Designing an antibody against prostaglandin E synthase 2

The target is the glutaredoxin domain of human prostaglandin E synthase 2: SAAQLSLSSRLQLTLYQYKTCPFCSKVRAFLDFHALPYQVVEVNPVRRAEIKFSSYRKVPILVAQEGESSQQLNDSSVIISALKTYLVSGQPLEEIITYYPAMK

The starting antibody Fv, with its heavy (HC) and light (LC) chains each numbered sequentially, is: VH: QVQLVQSGAEVKKPGSSVKVSCKASGGKFDNHIISWVRQAPGQGLEYLGEVYSHDGDTNYNKKFKGRVTITADKSTSTAYMELSSLRSEDTAVYYCARSSNFVREYGIDLRYWGQGTMVTVSS VL: DVVMTQSPLSLPVTLGQPASISCRSSQSLLNSFGNILLNWFQQRPGQSPRRLIYKASDRSSGVPDRFSGSGSGTDFTLKISRVEAEDVGVYYCMQSLKSPYTFGQGTKLEIK

Predicted complex (target, then binder):
Amino acid sequence: SAAQLSLSSRLQLTLYQYKTCPFCSKVRAFLDFHALPYQVVEVNPVRRAEIKFSSYRKVPILVAQEGESSQQLNDSSVIISALKTYLVSGQPLEEIITYYPAMK
Amino acid sequence: QVQLVQSGAEVKKPGSSVKVSCKASGGKFDNHIISWVRQAPGQGLEYLGEVYSHDGDTNYNKKFKGRVTITADKSTSTAYMELSSLRSEDTAVYYCARSSNFVREYGIDLRYWGQGTMVTVSS
Amino acid sequence: DVVMTQSPLSLPVTLGQPASISCRSSQSLLNSFGNILLNWFQQRPGQSPRRLIYKASDRSSGVPDRFSGSGSGTDFTLKISRVEAEDVGVYYCMQSLKSPYTFGQGTKLEIK
């Protein structure tokens, strides 16, 4: 638990979402349950300028920064699985994402 | 790790154009923000603009009023900066730089820098 | 444009002594996410700039812990606790809140 709190404090999380999207709600519920702090960016569903940086055009998108490493996680199930692995294993998130197929 | 290698020095006449390349390697994602910064001899740093390699979107410093064009080629991981209508005061070292993140909320931070390209404009 | 003002512009320091460089912005650099978009760079003679500090106080990987950044709002400070010979060079602050992004004038650190 102290190790998990230390691990959670190393991540800077930004969730790109639609507030009403059930998949986004699933991610928020997971983040809240594990006390992982995050910032929310509400995506305009027409212009989607907020996710212009991404070739993946759906939400949720979670951008995670650990130190100077930034990783994009796409799809609610992949987001939750990768973060759970991070909390359990303590491996750098950058390494964990190599276990997942291309997200697009 | 991340490396930025720029094209070689250039000597140009006033009124002409110069195009400097910046080849990036390293990292897992093709979505980068490549910025250009220049430094006149004995002077400070001046920001020119950036390109998002994913979609080619750009922002430019208005001071250059359409004289600068920044592009990206994802297939070769290379960004380009072209400066037209060259004047003697454009003599400077031109640097490319890449930020550590790809979202605007974290800001442009110029984590990685190329070696610089000297552009000399003389008659 | 956001104006970035550094002081001093020239900073002679005795080896082993502390150094402090000030940077002031013409407006707050705090964005809506609570990030302070202020960076510090070191440029050694004949080299490209190197990022030392980002987000006003976060040290880049590979930067010795004798370098520290602090500040908020419009007033920022870079400190070197004990100056070493390799610290000679010019130091720049940069804001990345509002385009065009702007640098301070630079502070030349020299060993006396």

Every complex described here is a computed model, so the binding outcomes are predictions rather than measurements.

1. Are isoleucine in place of HC Asp55 and tyrosine in place of LC Ser61, taken together, affinity-enhancing, affinity-reducing or affinity-neutral? Affinity-neutral, by prediction, so the starting design stays. In CDR-H2, isoleucine gives up a salt bridge to target Lys52, while new contacts from neighbouring residues may compensate. In CDR-L2, tyrosine keeps the hydrogen bond to target Glu68, which comes from the binder's backbone.

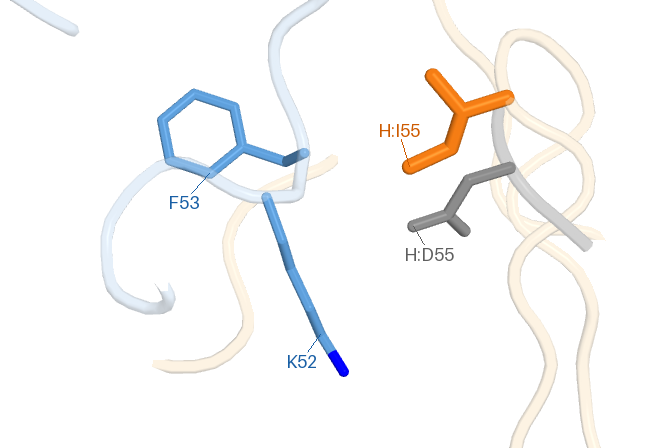
Isoleucine in place of HC Asp55 near target Lys52 and Phe53, with the old side chain gray, the new one orange and target residues blue. Here and below, any dashes link polar atoms that lie close in one sampled model; the text counts only contacts that most of the models share.

2. How does a candidate with leucine in place of HC Phe29 and histidine in place of HC Ser100 fare against the best design so far? It is predicted to fare worse. Neither CDR-H1 residue touches the target steadily, and the CDR-H3 histidine only grazes target Ser70. The binder shifts and loses some packing on target Phe53, Ser54 and Ser55, which new contacts apparently fail to repay.

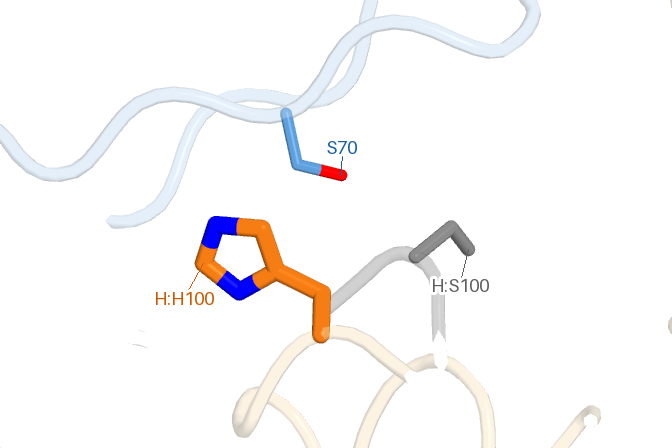
Histidine in place of HC Ser100 near target Ser70, with the old binder laid onto the new pose.

3. Does leucine in place of HC His54 affect binding? It seems to: predicted binding improves slightly, and the substitution is carried forward. Both residues rest against target Phe53, Ser54 and Ser55 from CDR-H2, but nonpolar leucine may suit the phenyl ring better. Elsewhere, HC Glu105 gains packing on target Tyr16, and LC Phe33 leaves target Thr14.

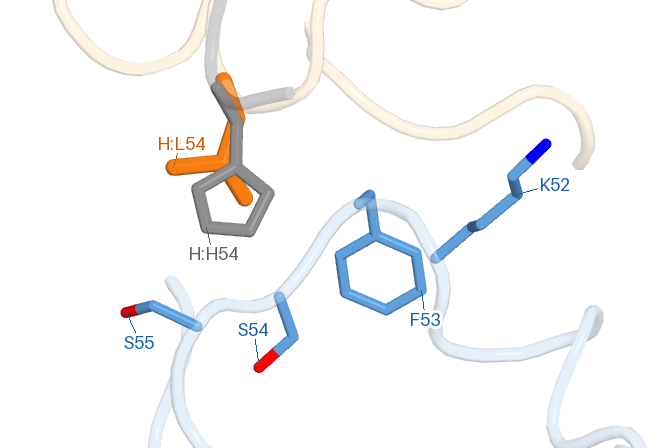
Leucine in place of HC His54, beside target Lys52 through Ser55.

4. Do histidine in place of HC Asn101 and tryptophan in place of HC Phe102 improve binding? No, they make predicted binding worse. In CDR-H3, phenylalanine lies against target Phe53, Val63, Ser70 and Gln72. Tryptophan exchanges the hydrophobic Val63 for polar Gln71, possibly a poorer fit. The histidine, though only brushing target Ser70, may share the blame.

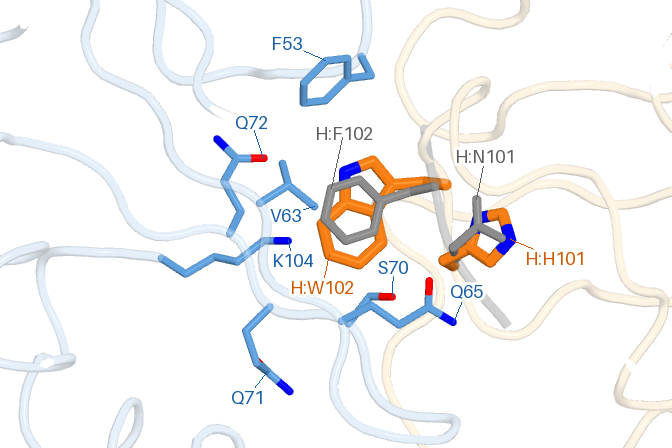
Histidine and tryptophan in place of HC Asn101 and Phe102, near target Phe53, Val63, Ser70 and Gln71.

5. How would you categorise tyrosine in place of LC Ser32 with serine in place of LC Phe33? Affinity-reducing, in the model. Both new CDR-L1 residues pack against target Gln39, but the small serine does not reach target Val41 as phenylalanine does. Losing that hydrophobic contact may contribute, though the two effects cannot be separated.

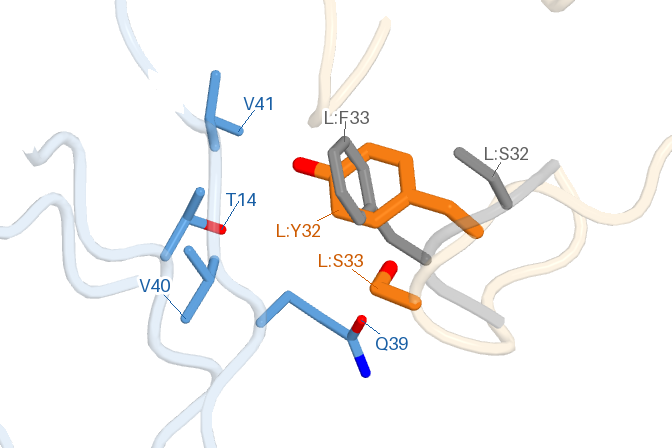
Tyrosine and serine in place of LC Ser32 and Phe33, near target Gln39 and Val41.

6. How does a candidate with aspartate in place of HC Asn31 and tyrosine in place of HC Asp55 fare? Worse, according to the prediction. The CDR-H1 asparagine donates a hydrogen bond to the backbone of target Phe53, which a charged aspartate cannot do. Tyrosine gains contacts with target Ser54 and Ser55, but its neighbour HC Leu54 loses target Phe53 and Ser54. Either substitution could be responsible.

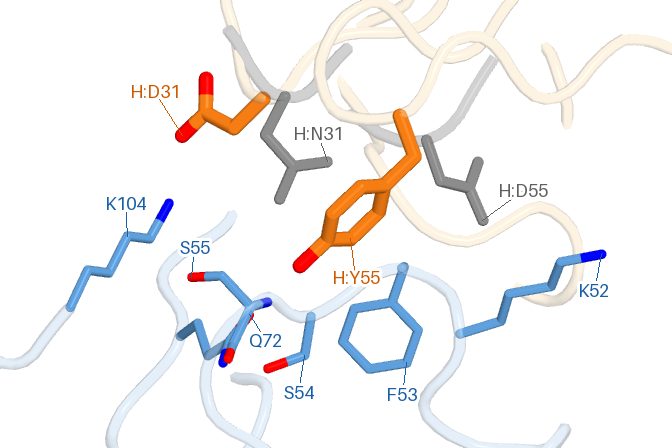
Aspartate and tyrosine in place of HC Asn31 and Asp55, near target Lys52 through Ser55.

7. Does arginine in place of LC Tyr54 affect binding? It seems to: modelled binding weakens. This framework tyrosine lies against target Glu68, whereas arginine hydrogen-bonds to target Gln65 and the backbone of Gly67. HC Asn31 also loses its bond to target Phe53. An aromatic ring may be worth more here than a positive charge, even beside a glutamate.

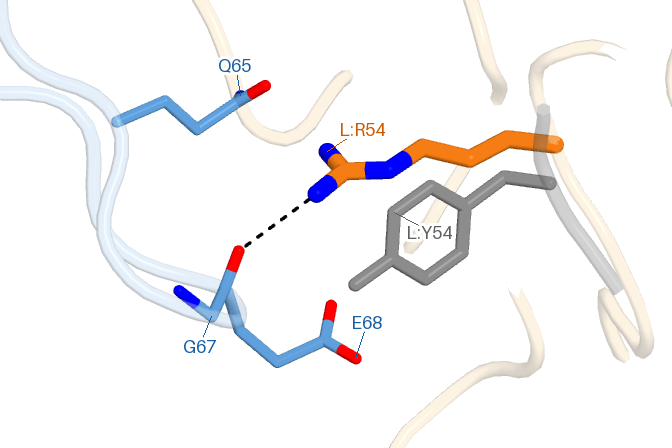
Arginine in place of LC Tyr54, near target Gln65, Gly67 and Glu68.

8. Does histidine in place of LC Ser61 improve binding? No, it makes predicted binding slightly worse. The bond from the CDR-L2 backbone to target Glu68 survives, although HC Arg111 stops packing against that glutamate. The contacts offer no clear explanation for the small decline.

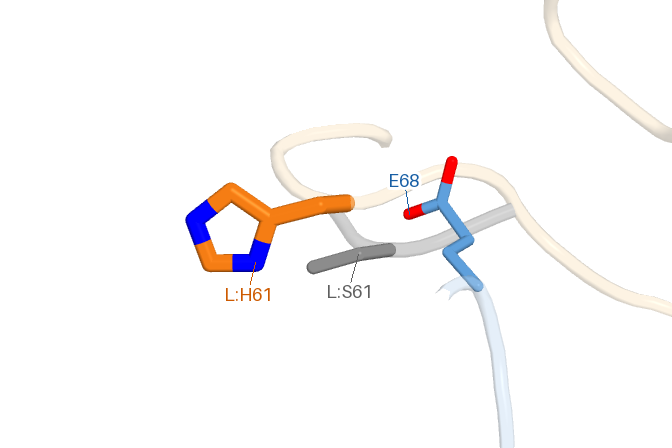
Histidine in place of LC Ser61, beside target Glu68.

9. Is aspartate in place of HC Asn101 affinity-enhancing, affinity-reducing or affinity-neutral? Strongly affinity-reducing, by prediction. The asparagine only skims target Gln65 and Ser70, and aspartate skims just Ser70, so direct contacts explain little. However, HC Leu54 and HC Val103 both lose target Phe53, and the valine also loses target Val63. Asparagine may help hold CDR-H3 in a shape that packs well.

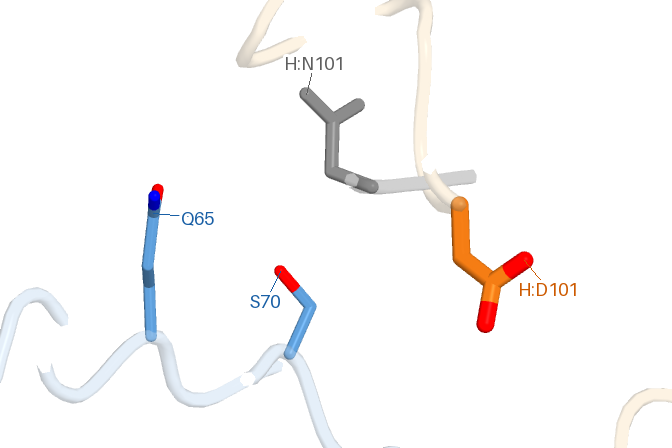
Aspartate in place of HC Asn101, near target Gln65 and Ser70.

10. How does leucine in place of LC Phe33 fare against the best design so far? About equally in the model, and it is not kept. Leucine retains packing on target Gln39 but not Val41. Several contacts disappear elsewhere, perhaps offset by new hydrogen bonds from HC Asn101 to target Gln65 and Ser70.

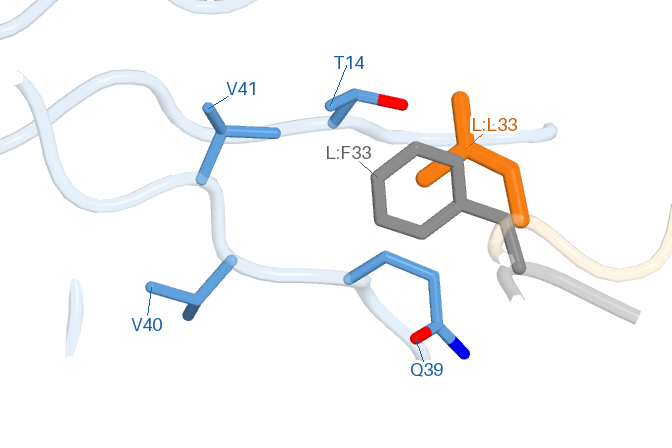
Leucine in place of LC Phe33, near target Thr14, Gln39 and Val41.

11. Do threonine in place of HC Asn31 and isoleucine in place of HC Phe102 affect binding? They seem to: predicted binding weakens. Threonine loses the hydrogen bond to the backbone of target Phe53. Isoleucine still meets target Val63, Ser70 and Gln72 but also lets go of Phe53. Both substitutions loosen the hold on one residue, a plausible shared cause.

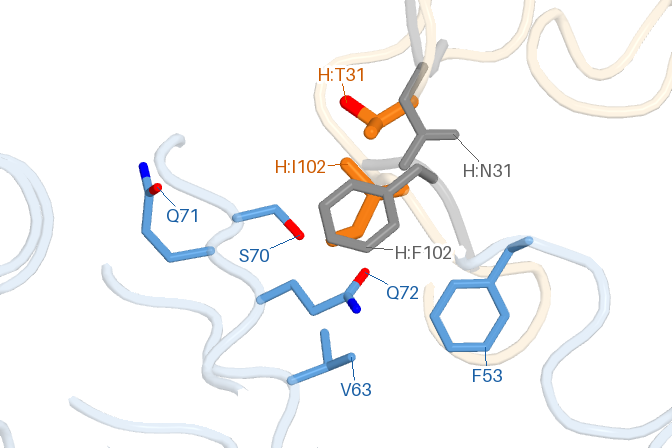
Threonine and isoleucine in place of HC Asn31 and Phe102, near target Phe53, Val63, Ser70 and Gln72.

12. Does tyrosine in place of HC Asn31 improve binding? No, it makes computed binding worse. The bulky ring makes only glancing contact with target Phe53, Ser55 and Gln72, and the bond to the Phe53 backbone is gone. With no second substitution involved, this suggests that the small amide and its hydrogen bond matter in their own right.

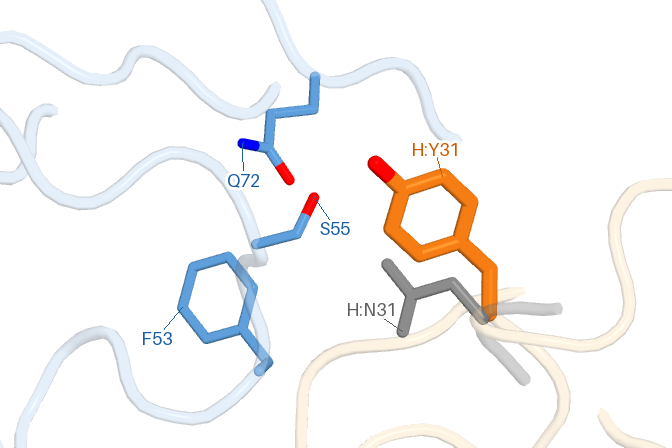
Tyrosine in place of HC Asn31, near target Phe53, Ser55 and Gln72.

13. How would you categorise leucine in place of LC Lys55? Affinity-reducing, in the model. The CDR-L2 lysine hydrogen-bonds to target Gln12 and Gln65, while leucine has no polar tip and finds no lasting contact. HC Tyr106 also loses its bonds to the target backbone. These glutamines appear to favor a long hydrogen-bond donor.

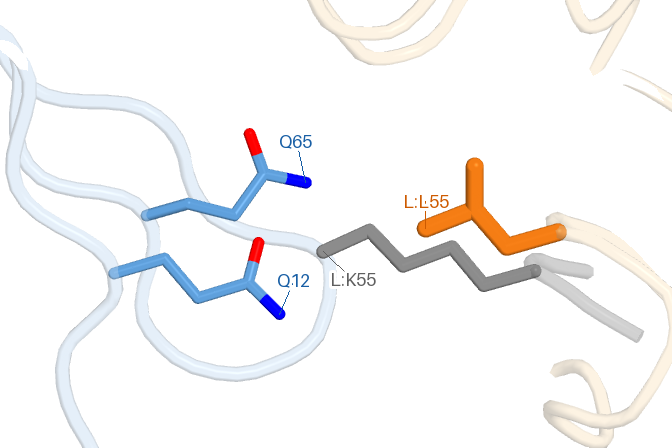
Leucine in place of LC Lys55, near target Gln12 and Gln65.

14. How does a candidate with tryptophan in place of LC Tyr54 fare? It is predicted to fare about equally, so tyrosine stays. Tryptophan preserves the packing on target Glu68 and extends it to Gly67. Compared with the arginine result, this suggests that an aromatic face against the loop is useful, while extra size adds little.

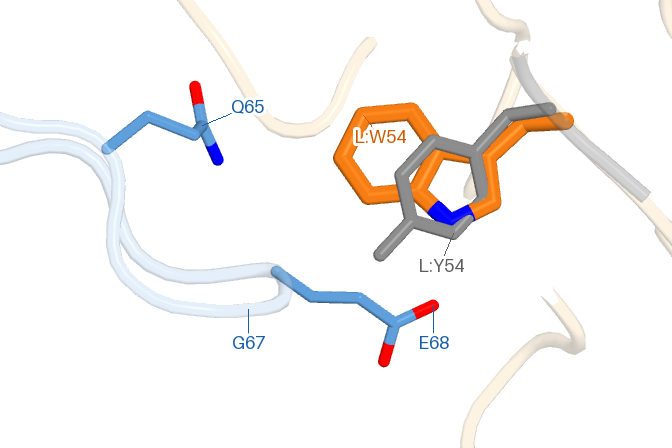
Tryptophan in place of LC Tyr54, near target Gln65, Gly67 and Glu68.

15. Do glutamine in place of HC Asp55 and tyrosine in place of HC Asn101 affect binding? They seem to: predicted binding weakens greatly. Both turn faint contacts into packing and hydrogen bonds, glutamine around target Lys52 and Phe53, and tyrosine around target Gln65 and Ser70. Yet HC Asn31 and HC Leu54 both lose their hold on target Phe53. The local gains may come at the expense of more valuable contacts.

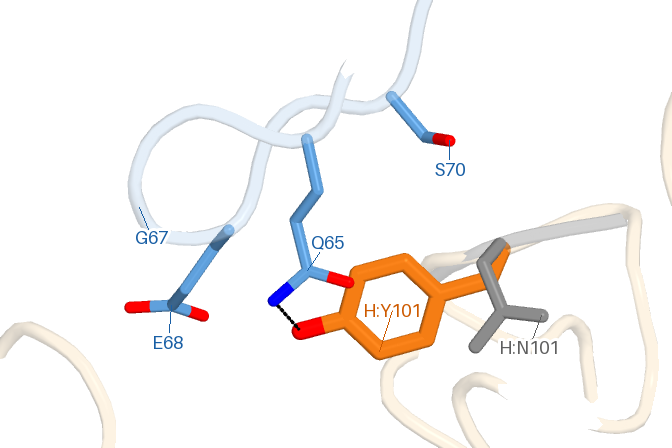
Tyrosine in place of HC Asn101, near target Gln65 and Ser70.

16. Do aspartate in place of HC Ser100 and phenylalanine in place of HC Tyr106 improve binding? Yes, by prediction, and both CDR-H3 substitutions are carried forward. Aspartate packs against target Glu68, which serine only brushes, but brings like charges together. Phenylalanine gives up tyrosine's hydrogen bonds to target Gln12, Thr14 and Val63 and lies against Thr14, Val63 and Gln65. A nonpolar ring may suit these strands, but neither substitution can be credited alone.

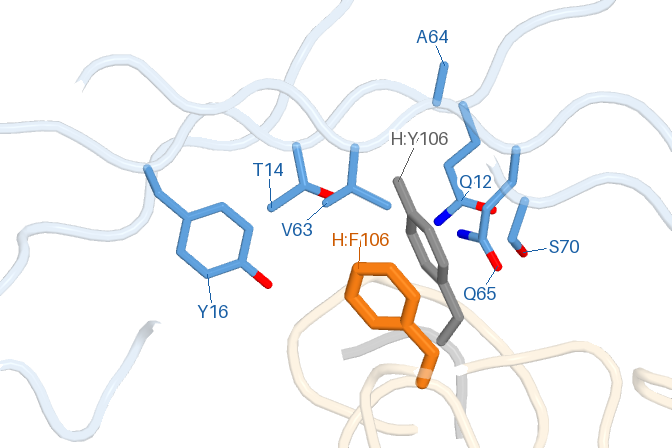
Phenylalanine in place of HC Tyr106, near target Gln12, Thr14, Val63 and Gln65.

17. Is lysine in place of HC Asp100 affinity-enhancing, affinity-reducing or affinity-neutral? Affinity-enhancing in the model, making this the best design so far. Lysine keeps the packing on target Glu68 and removes the clash of negative charges, the likely reason for the gain. Meanwhile, the LC Ser32 backbone bonds to target Gln39, and LC Lys55 switches from target Gln12 to Gln65.

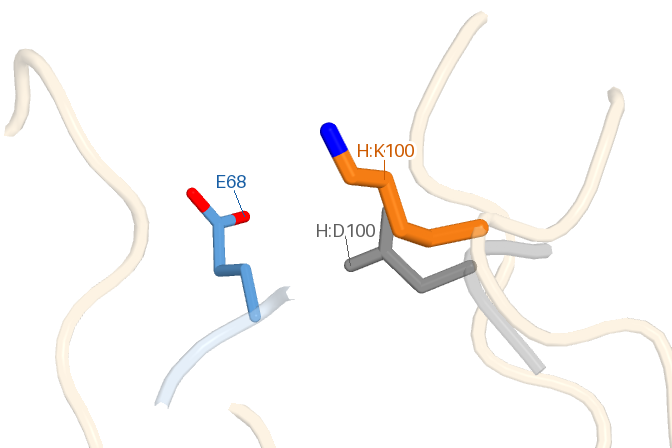
Lysine in place of HC Asp100, beside target Glu68.

18. How does leucine in place of LC Phe33 fare when made in the current design? It is predicted to fare worse. Phenylalanine now covers target Thr14, Gln39 and Val41, while leucine keeps only Gln39 and a backbone hydrogen bond to target Gln12. In candidate 10 there is no Thr14 packing to lose, which may explain why the same substitution is neutral there.

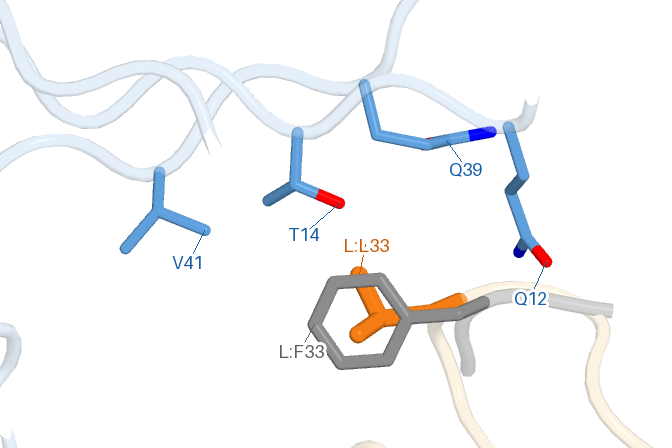
Leucine in place of LC Phe33, near target Gln12, Thr14, Gln39 and Val41.

19. Does tyrosine in place of HC Asp55 affect binding? It doesn't appear to in the prediction, so aspartate stays. In this design aspartate forms a salt bridge with target Lys52, whereas tyrosine merely brushes that loop and HC Tyr52 picks up packing on the lysine. As in candidate 1, the salt bridge seems dispensable.

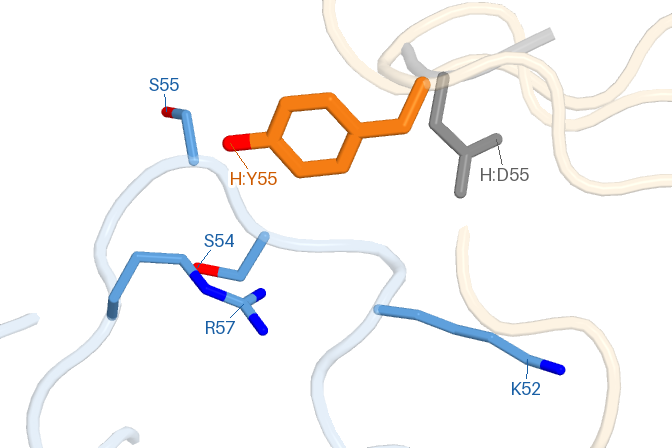
Tyrosine in place of HC Asp55, near target Lys52, Ser54, Ser55 and Arg57.

The best design overall is candidate 17, with leucine in place of HC His54, lysine in place of HC Ser100 and phenylalanine in place of HC Tyr106. It is predicted to bind far better than the starting design, and its interface is modelled with confidence.

Its sequence is: VH: QVQLVQSGAEVKKPGSSVKVSCKASGGKFDNHIISWVRQAPGQGLEYLGEVYSLDGDTNYNKKFKGRVTITADKSTSTAYMELSSLRSEDTAVYYCARSKNFVREFGIDLRYWGQGTMVTVSS VL: DVVMTQSPLSLPVTLGQPASISCRSSQSLLNSFGNILLNWFQQRPGQSPRRLIYKASDRSSGVPDRFSGSGSGTDFTLKISRVEAEDVGVYYCMQSLKSPYTFGQGTKLEIK

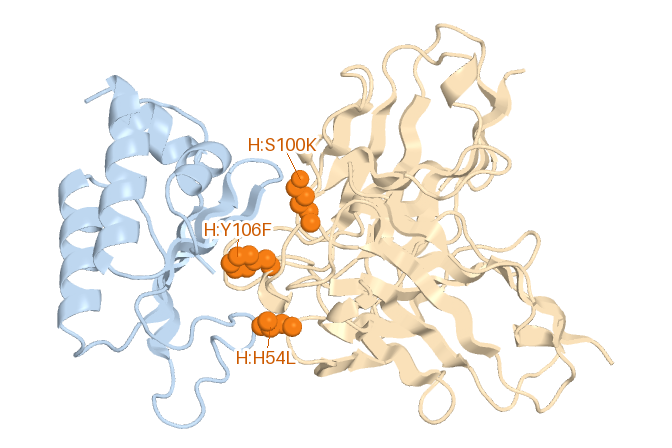
The whole final complex, with the target pale blue, the binder pale orange and side chains that differ from the start as orange spheres.

What does this target want from a binder? Around target Phe53, the predictions favor a small amide at HC Asn31 to bond with the backbone, and hydrophobic packing from HC Leu54, HC Phe102 and HC Val103. Around target Glu68, they favor positive charge from HC Lys100, alongside the salt bridges of HC Arg111 and LC Arg51, and an aromatic ring at LC Tyr54. On the target's strands, they favor phenyl rings, HC Phe106 over Thr14 and Val63 and LC Phe33 over Thr14 and Val41, with LC Lys55 donating a hydrogen bond to a nearby glutamine.

The predictions tolerate some variety at HC Asp55. They argue against replacing HC Asn31 or the lightly touching HC Asn101, shrinking LC Phe33, removing the polar tip of LC Lys55, or gaining new contacts at the cost of the hold on target Phe53.